User: The target is a condensin complex subunit 1 C-terminal domain-containing protein from Salmoninae, and the binder is a nanobody, numbered sequentially along its chain.

Target: MYACGAHDLGLNFINELIVRFCHCPKWVGRQAFAFICQAIVEEDCMPMDQFAQHLLPSLLSLSSDPVANVRVLVAKALRQSVMEKAYFKEPGSAYSDELEETVMALQADKDRDSHGISSDA

Starting nanobody: DVQLVESGGGVVQPGGSLRLSCVASGYSSIDSLVGWYRQAPGKEREKVAHIFLLDITLYADSAKGRFTISRDESKNTVYLQMNSLRPEDTAAYYCRAIDFPRKASYWGQGTLVTVSS

Predicted structure:
Amino acid sequence: MYACGAHDLGLNFINELIVRFCHCPKWVGRQAFAFICQAIVEEDCMPMDQFAQHLLPSLLSLSSDPVANVRVLVAKALRQSVMEKAYFKEPGSAYSDELEETVMALQADKDRDSHGISSDA
Amino acid sequence: DVQLVESGGGVVQPGGSLRLSCVASGYSSIDSLVGWYRQAPGKEREKVAHIFLLDITLYADSAKGRFTISRDESKNTVYLQMNSLRPEDTAAYYCRAIDFPRKASYWGQGTLVTVSS
């Protein structure tokens, strides 16, 4: 966990990330939000309880994005970074069941898109 | 081609100051997370400071209050101003950029900082 003190990213900055990227009308911006979340987790830019509280709900909301390229990167961020953290591996954590369900749905979606033509592209 | 080049390291007495530079080419640092890391002999590489988009800065506890990370976008350069240096700050310092548009990261080759009397 990155020990940056009590004022890591600040709630104003987090809100700007969500507004500018997660809610971007262009899909490349929404895809960038997933990658930003992955970078924050991999670089330990904030404690994982703060990530789970302030960023994870928005990341999970993109798992049902209409654009497949966004959903693929959400799955990548979850599998490769978020779910590798001890905080999220503990059974019964606030988000453990939702994370597992989301990844399973995205895995099925990824397998379909990896074999055929993307409906969103 | 993306390249990060660090400079500004050297030998300084305790209490002294150094300014490290990380000059980037091949990508725009504004859409990235750029950080300084360090590795002392026999230790694992550790995070020192990061600068995020919108110029949000993050510091490790060991750096907070003594080091300042900053960016000059016109030169595509990230700086680490290190003040009140201590012998435990002796390390190789590395710049790393996480390029959000390319979804990739890059390391510089490092610059050596030695703090000794």

How does this design sit on the target?

Reply: All structures and outcomes here come from prediction, not from laboratory measurement. In CDR2, Phe52, Leu53, Leu54 and Ile56 gather around the target's helical Phe13, while His50 and Leu58 meet its loop residue Tyr2. In CDR3, Ile98, Phe100 and Lys103 lie against the target's Phe35, on another helix. The target's Glu43 accepts a hydrogen bond from framework Tyr37 and forms a salt bridge with CDR3's Arg96.

User: What does F100Y do in CDR3?

Reply: It makes a far poorer predicted binder. Phe100 rests against the target's Phe35 and Ile36, whereas the tyrosine variant cannot be placed reliably. The added hydroxyl is probably hard to accommodate on this nonpolar patch. The starting design remains the running best.

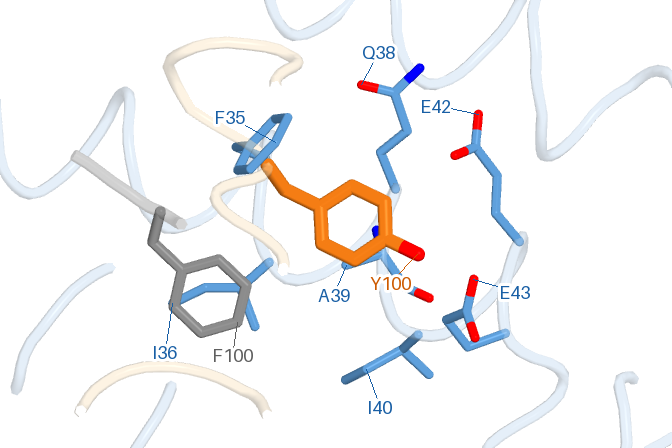
F100Y laid onto the earlier design's pose, with the old side chain gray, the new one orange and target residues, including Phe35, Ile36 and Ala39, blue. The close-ups each come from a single predicted structure, whose polar contacts are dashed; some don't hold up in repeat predictions, and the text doesn't count them.

User: And K103L, in the same loop?

Reply: The modelled interaction gets much stronger, and this variant becomes the running best. Lys103 hydrogen-bonds to the target's Gln31 and touches Phe35 and Leu73. Leucine gives up that bond and the Leu73 contact but still lies against Gln31 and Phe35. Plausibly, an uncharged side chain beside the aromatic ring is worth more than the hydrogen bond.

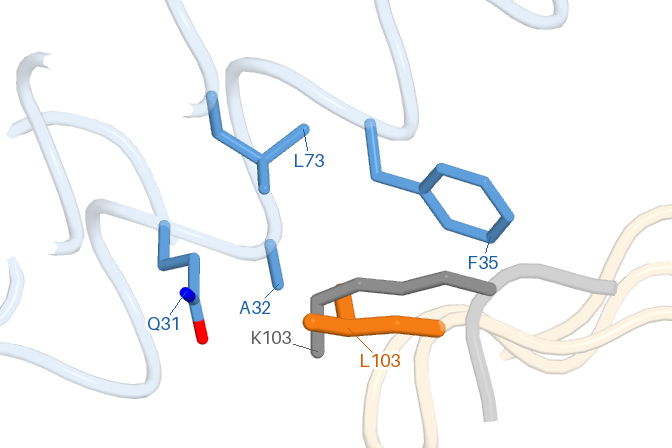
K103L with target residues Gln31, Ala32, Phe35 and Leu73.

User: What about I56P in CDR2?

Reply: This is computed to be strongly unfavorable and is not kept. Ile56 leans on the target's Phe13, and with proline no dependable binding arrangement emerges. Proline restricts the backbone, which may not suit the loop with its present neighbors.

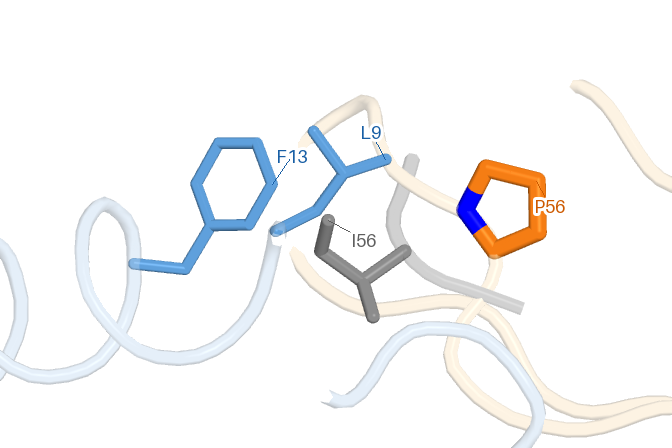
I56P with target residues Leu9 and Phe13.

User: How does A104G in CDR3 fare?

Reply: It performs about the same in silico, so the running best keeps alanine. Either residue only grazes the target's Phe35, suggesting that the methyl group contributes little. The binder's Leu103 picks up a contact with the target's Leu73, without evident benefit.

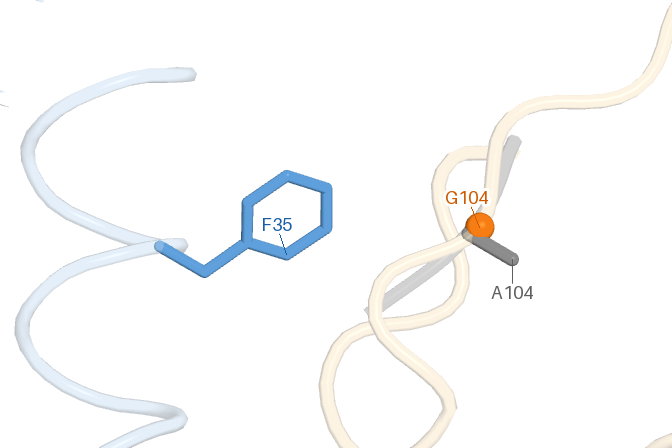
A104G with the target's Phe35.

User: What happens with L58F/Y59W/D99N, spanning CDR2 and CDR3?

Reply: The variant underperforms in silico and is set aside. Leu58 touches the target's Cys45, but Phe58 finds no consistent partner. Trp59 brushes the target's Cys4 and Gly5, while Asn99 skims Phe35 just as aspartate does. The nanobody shifts: Phe52 trades the target's Cys45 for Leu17 and Ile36, His50 gains contact with Glu43, and Leu54 leaves Glu16. The larger rings may displace CDR2, though no single replacement can be blamed.

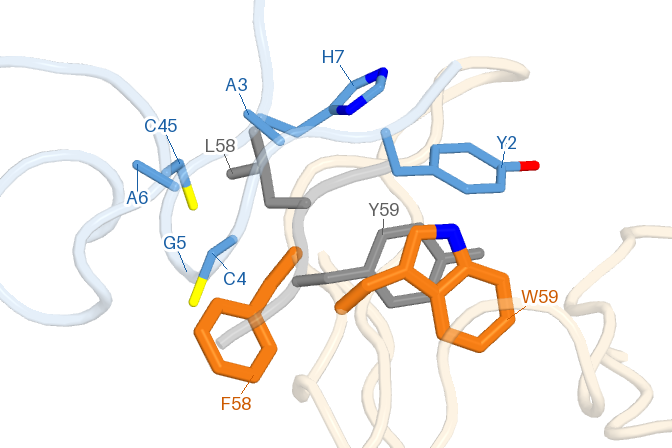
L58F/Y59W with target residues including Tyr2, Cys4, Gly5 and Cys45.

User: And F52Y/L53N/L103A?

Reply: Together they are expected to hurt badly, and the running best stands. Phe52 contacts the target's Phe13, Ile40 and Cys45, Leu53 contacts Phe13, Leu17 and Phe21, and Leu103 meets Gln31 and Phe35. The variant has no trustworthy placement. Adding polar groups to CDR2 while trimming CDR3 could undermine both hydrophobic patches.

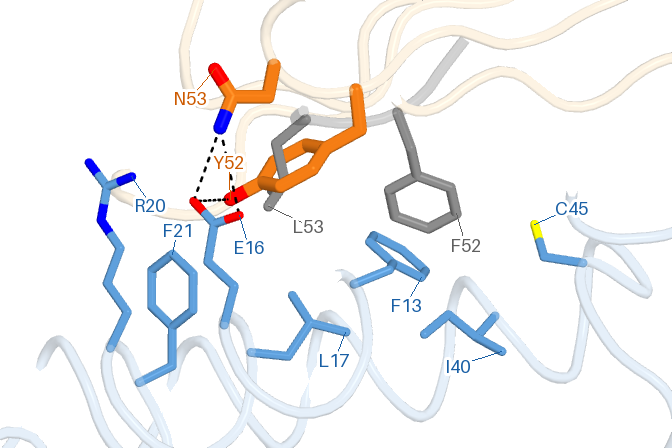
F52Y/L53N with target residues including Phe13, Leu17, Phe21 and Ile40.

User: What does F52L/I56P/L58I do within CDR2?

Reply: It yields a better predicted binder, and all three replacements enter the running best. Leu52 keeps the target's Phe13 and Cys45 but lets go of Ile40. Pro56 reaches Leu9 as well as Phe13, and Ile58 touches Tyr2 and Leu9 in addition to Cys45. Since proline alone is strongly unfavorable in the predictions, its effect evidently depends on its neighbors. Perhaps the smaller residue at 52 and the differently branched one at 58 let a stiffer loop settle.

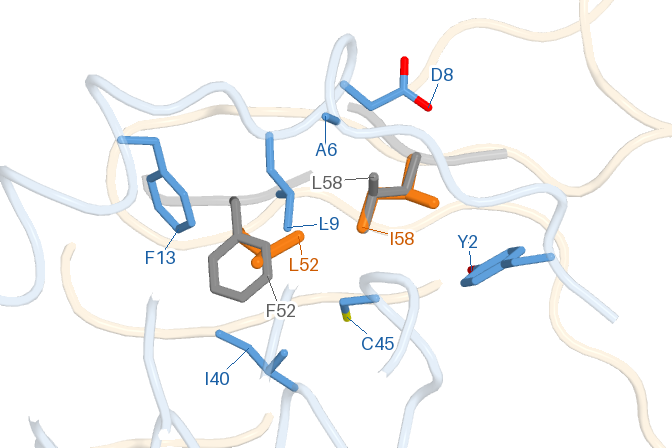
F52L/L58I with target residues including Tyr2, Leu9, Phe13 and Cys45.

User: How about L54K/I58M/F100M?

Reply: The modelled interaction gets much weaker, so none is retained. Leu54 lies against the target's Phe13 and Glu16, Ile58 against Tyr2, Leu9 and Cys45, and Phe100 against Phe35, Ile36 and Ala39. The variant's position is too uncertain to read contacts from. Lysine could in principle pair with Glu16, but a charge beside Phe13 and flexible methionines in place of more rigid side chains may cost more.

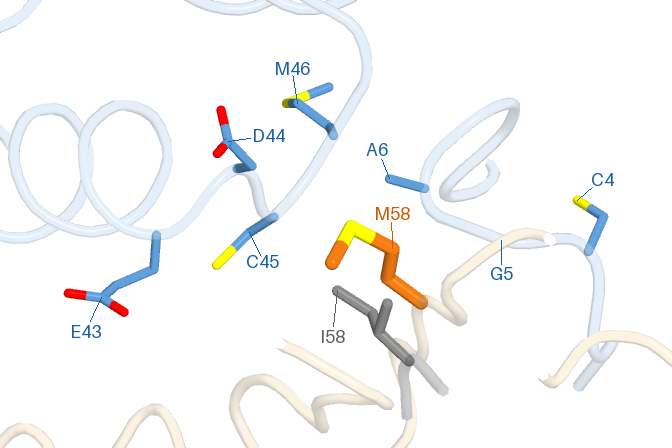
I58M with target residues including Cys4, Asp44 and Cys45.

User: What of L52F/P56I/R102G?

Reply: This combination is computed to be unfavorable, leaving the running best unchanged. Phe52 regains the target's Ile40, but Ile56 lacks proline's contact with Leu9. Elsewhere, Leu53 loses the target's Leu17 and Leu33 gains Glu43. Position 102 in CDR3 has no lasting contact as arginine or glycine. The result suggests that the Leu52 and Pro56 pairing matters, although the glycine could affect loop shape too.

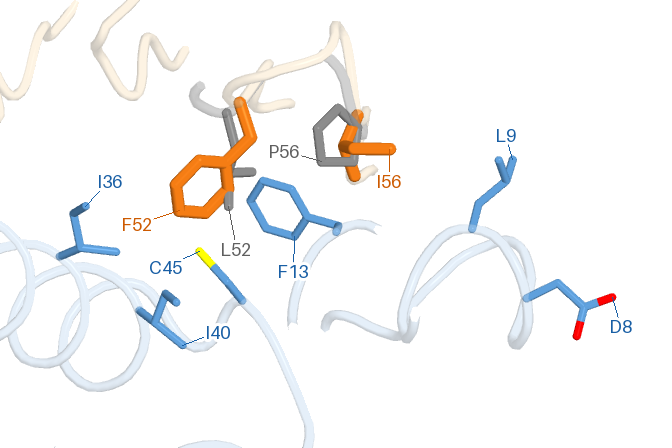
L52F/P56I with target residues including Leu9, Phe13, Ile40 and Cys45.

User: And L53G/T57I/F100K?

Reply: That variant underperforms by a wide margin in silico and is dropped. It has no reliable docked position. Glycine removes the side chain that meets the target's Phe13, Leu17 and Phe21, and lysine brings a charge to the Phe35, Ile36 and Ala39 patch. Either seems a likelier cause than replacing Thr57, which does not regularly touch the target.

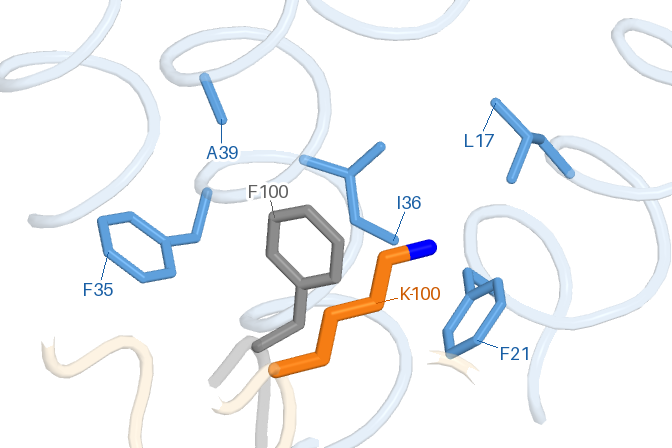
F100K laid onto the earlier design's pose, with target residues including Phe35, Ile36 and Ala39.

User: What comes of V34T/D55G/A104G, one replacement in each CDR?

Reply: The set is expected to help, and it is carried into the running best. Positions 34 and 55 make no persistent target contact before or after, and 104 still only skims the target's Phe35. The binder's Leu54 does gain the target's Leu17. Glycine at 55 might ease the CDR2 turn, but the contacts do not establish a cause, and A104G alone makes little predicted difference.

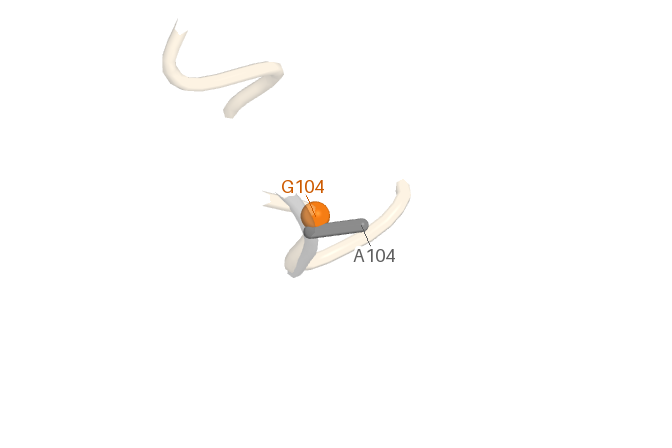
A104G, with no target residue near enough to be drawn.

User: How does D99V/L103M/G104S in CDR3 turn out?

Reply: It is a much poorer predicted binder and is not adopted. In the running best, Leu103 sits against the target's Phe35, while Asp99 and Gly104 are at the edge of contact with it. No convincing complex is predicted for the variant. Methionine may fit the ring less well, or the other replacements may reshape the loop.

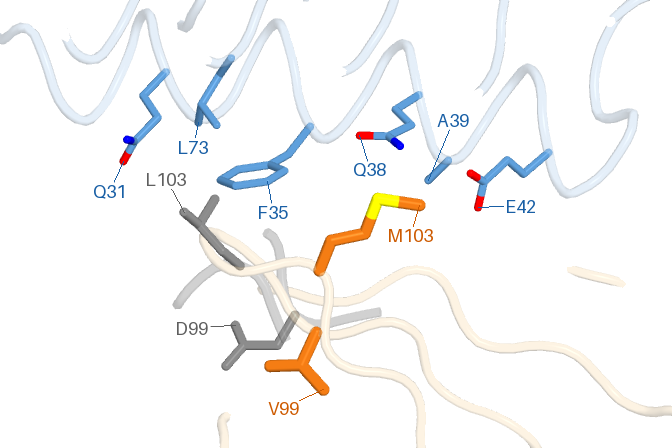
D99V/L103M with target residues including Gln31, Phe35 and Leu73.

User: And I58L/Y59R/F100L?

Reply: These are computed to be highly unfavorable, with no credible placement, so the running best stays. Ile58 spans the target's Tyr2, Cys4, Leu9 and Cys45, Tyr59 brushes Met1 and Tyr2, and Phe100 covers Phe35, Ile36 and Ala39. Leucine at 58 is compatible with the starting interface, so suspicion falls more on the lost ring at 100 or the new charge at 59.

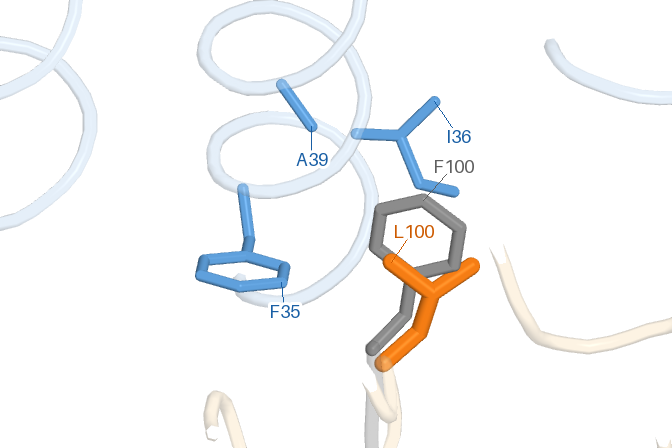
F100L with target residues Phe35, Ile36 and Ala39.

User: What does L33F/L54I/G104Y do?

Reply: It greatly weakens the modelled interaction and is discarded. Leu33 in CDR1 lightly touches the target's Glu43 and Cys45, Gly104 grazes Phe35, and Leu54 nestles against Phe13, Glu16 and Leu17. The variant's binding mode is unresolved. New rings could crowd the interface, or isoleucine's branching could spoil the fit at 54.

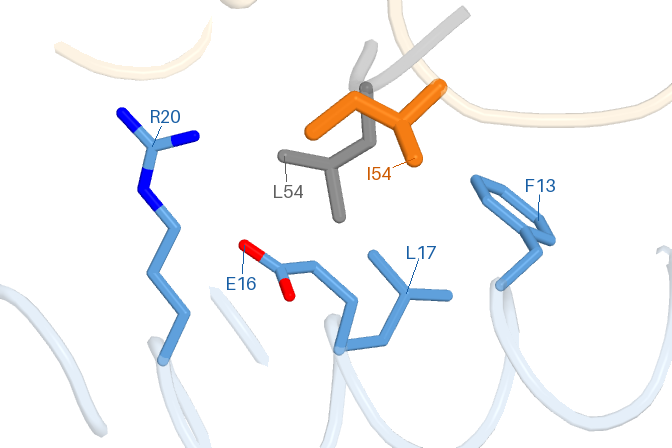
L54I with target residues Phe13, Glu16, Leu17 and Arg20.

User: What about L52F by itself?

Reply: It is expected to hurt, so leucine stays. Leu52 now contacts only the target's Phe13, whereas phenylalanine also reaches Leu9, Ile40 and Cys45, and Lys47 gains a hydrogen bond to the target's Glu43 backbone. However, Leu53 loses the target's Ile36, Leu54 loses Leu17, and Ile58 loses Cys4. In this version of the loop, the bigger ring seems to make its contacts at its neighbors' expense.

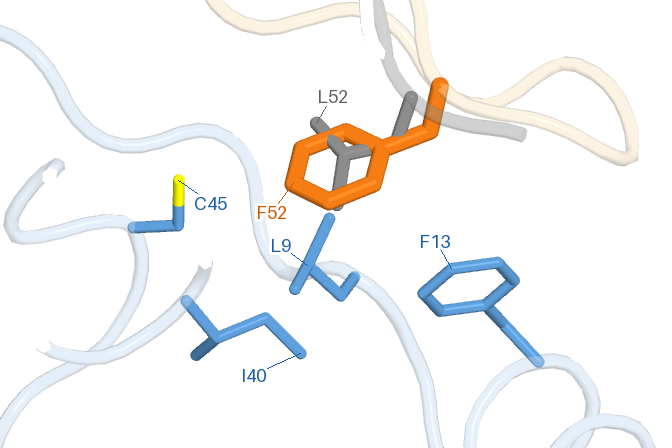
L52F with target residues Leu9, Phe13, Ile40 and Cys45.

User: And F100Y/L103Y/G104D?

Reply: The result is a far poorer predicted binder, and the running best holds. Phe100 and Leu103 both lie against the target's Phe35, with Gly104 at its fringe, and the variant cannot be positioned with confidence. Hydroxyls and a carboxylate probably suit this greasy surface poorly, and F100Y alone causes a large predicted loss in the starting design.

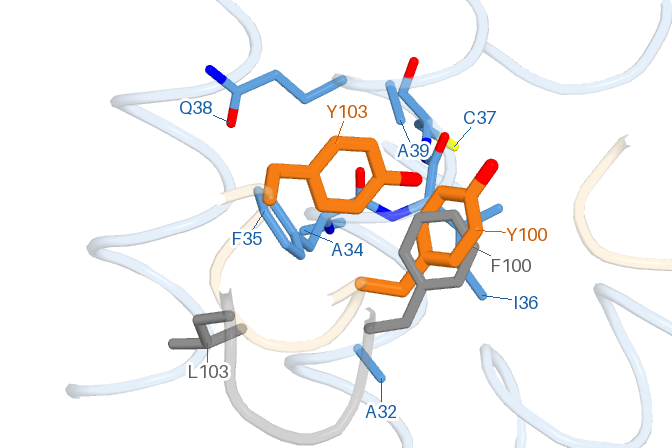
F100Y/L103Y laid onto the earlier design's pose, with target residues including Ala32, Phe35, Ile36 and Ala39.

User: Which design is best overall?

Reply: The one carrying V34T/F52L/D55G/I56P/L58I/K103L/A104G. It far outperforms the start in silico, and its interface is predicted with confidence.

Its sequence: DVQLVESGGGVVQPGGSLRLSCVASGYSSIDSLTGWYRQAPGKEREKVAHILLLGPTIYADSAKGRFTISRDESKNTVYLQMNSLRPEDTAAYYCRAIDFPRLGSYWGQGTLVTVSS

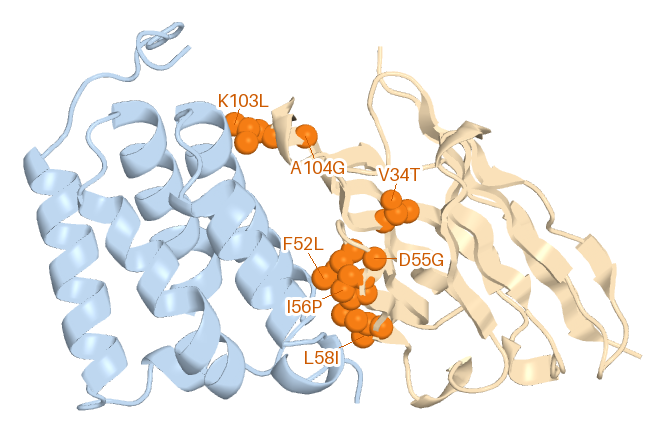
The whole final complex, with the target pale blue, the binder pale orange and side chains that differ from the start as orange spheres.

User: What does this target want from a binder?

Reply: The predictions favor nonpolar side chains on two patches. Around the target's Phe13 and Leu17, they favor leucines at 52, 53 and 54, with Ile58 reaching toward Tyr2, Leu9 and Cys45. Pro56 works in the company of Leu52 and Ile58, but not as a lone replacement. Around the target's Phe35, they favor Phe100 and leucine over lysine at 103, alongside Ile98.

Polar anchors complete the modelled interface, though none is varied here. Tyr37, His50 and Arg96 engage the target's Glu43, His50 also hydrogen-bonds to Tyr2, and Lys47 forms a salt bridge with Asp44.

The predictions argue against a hydroxyl at 100 and against phenylalanine at 52 in the remodelled loop. Less certainly, because the replacements come in groups, they disfavor other residues at 100, polar or tiny residues at 53, a charge at 54, and bulky rings at 58 or 104.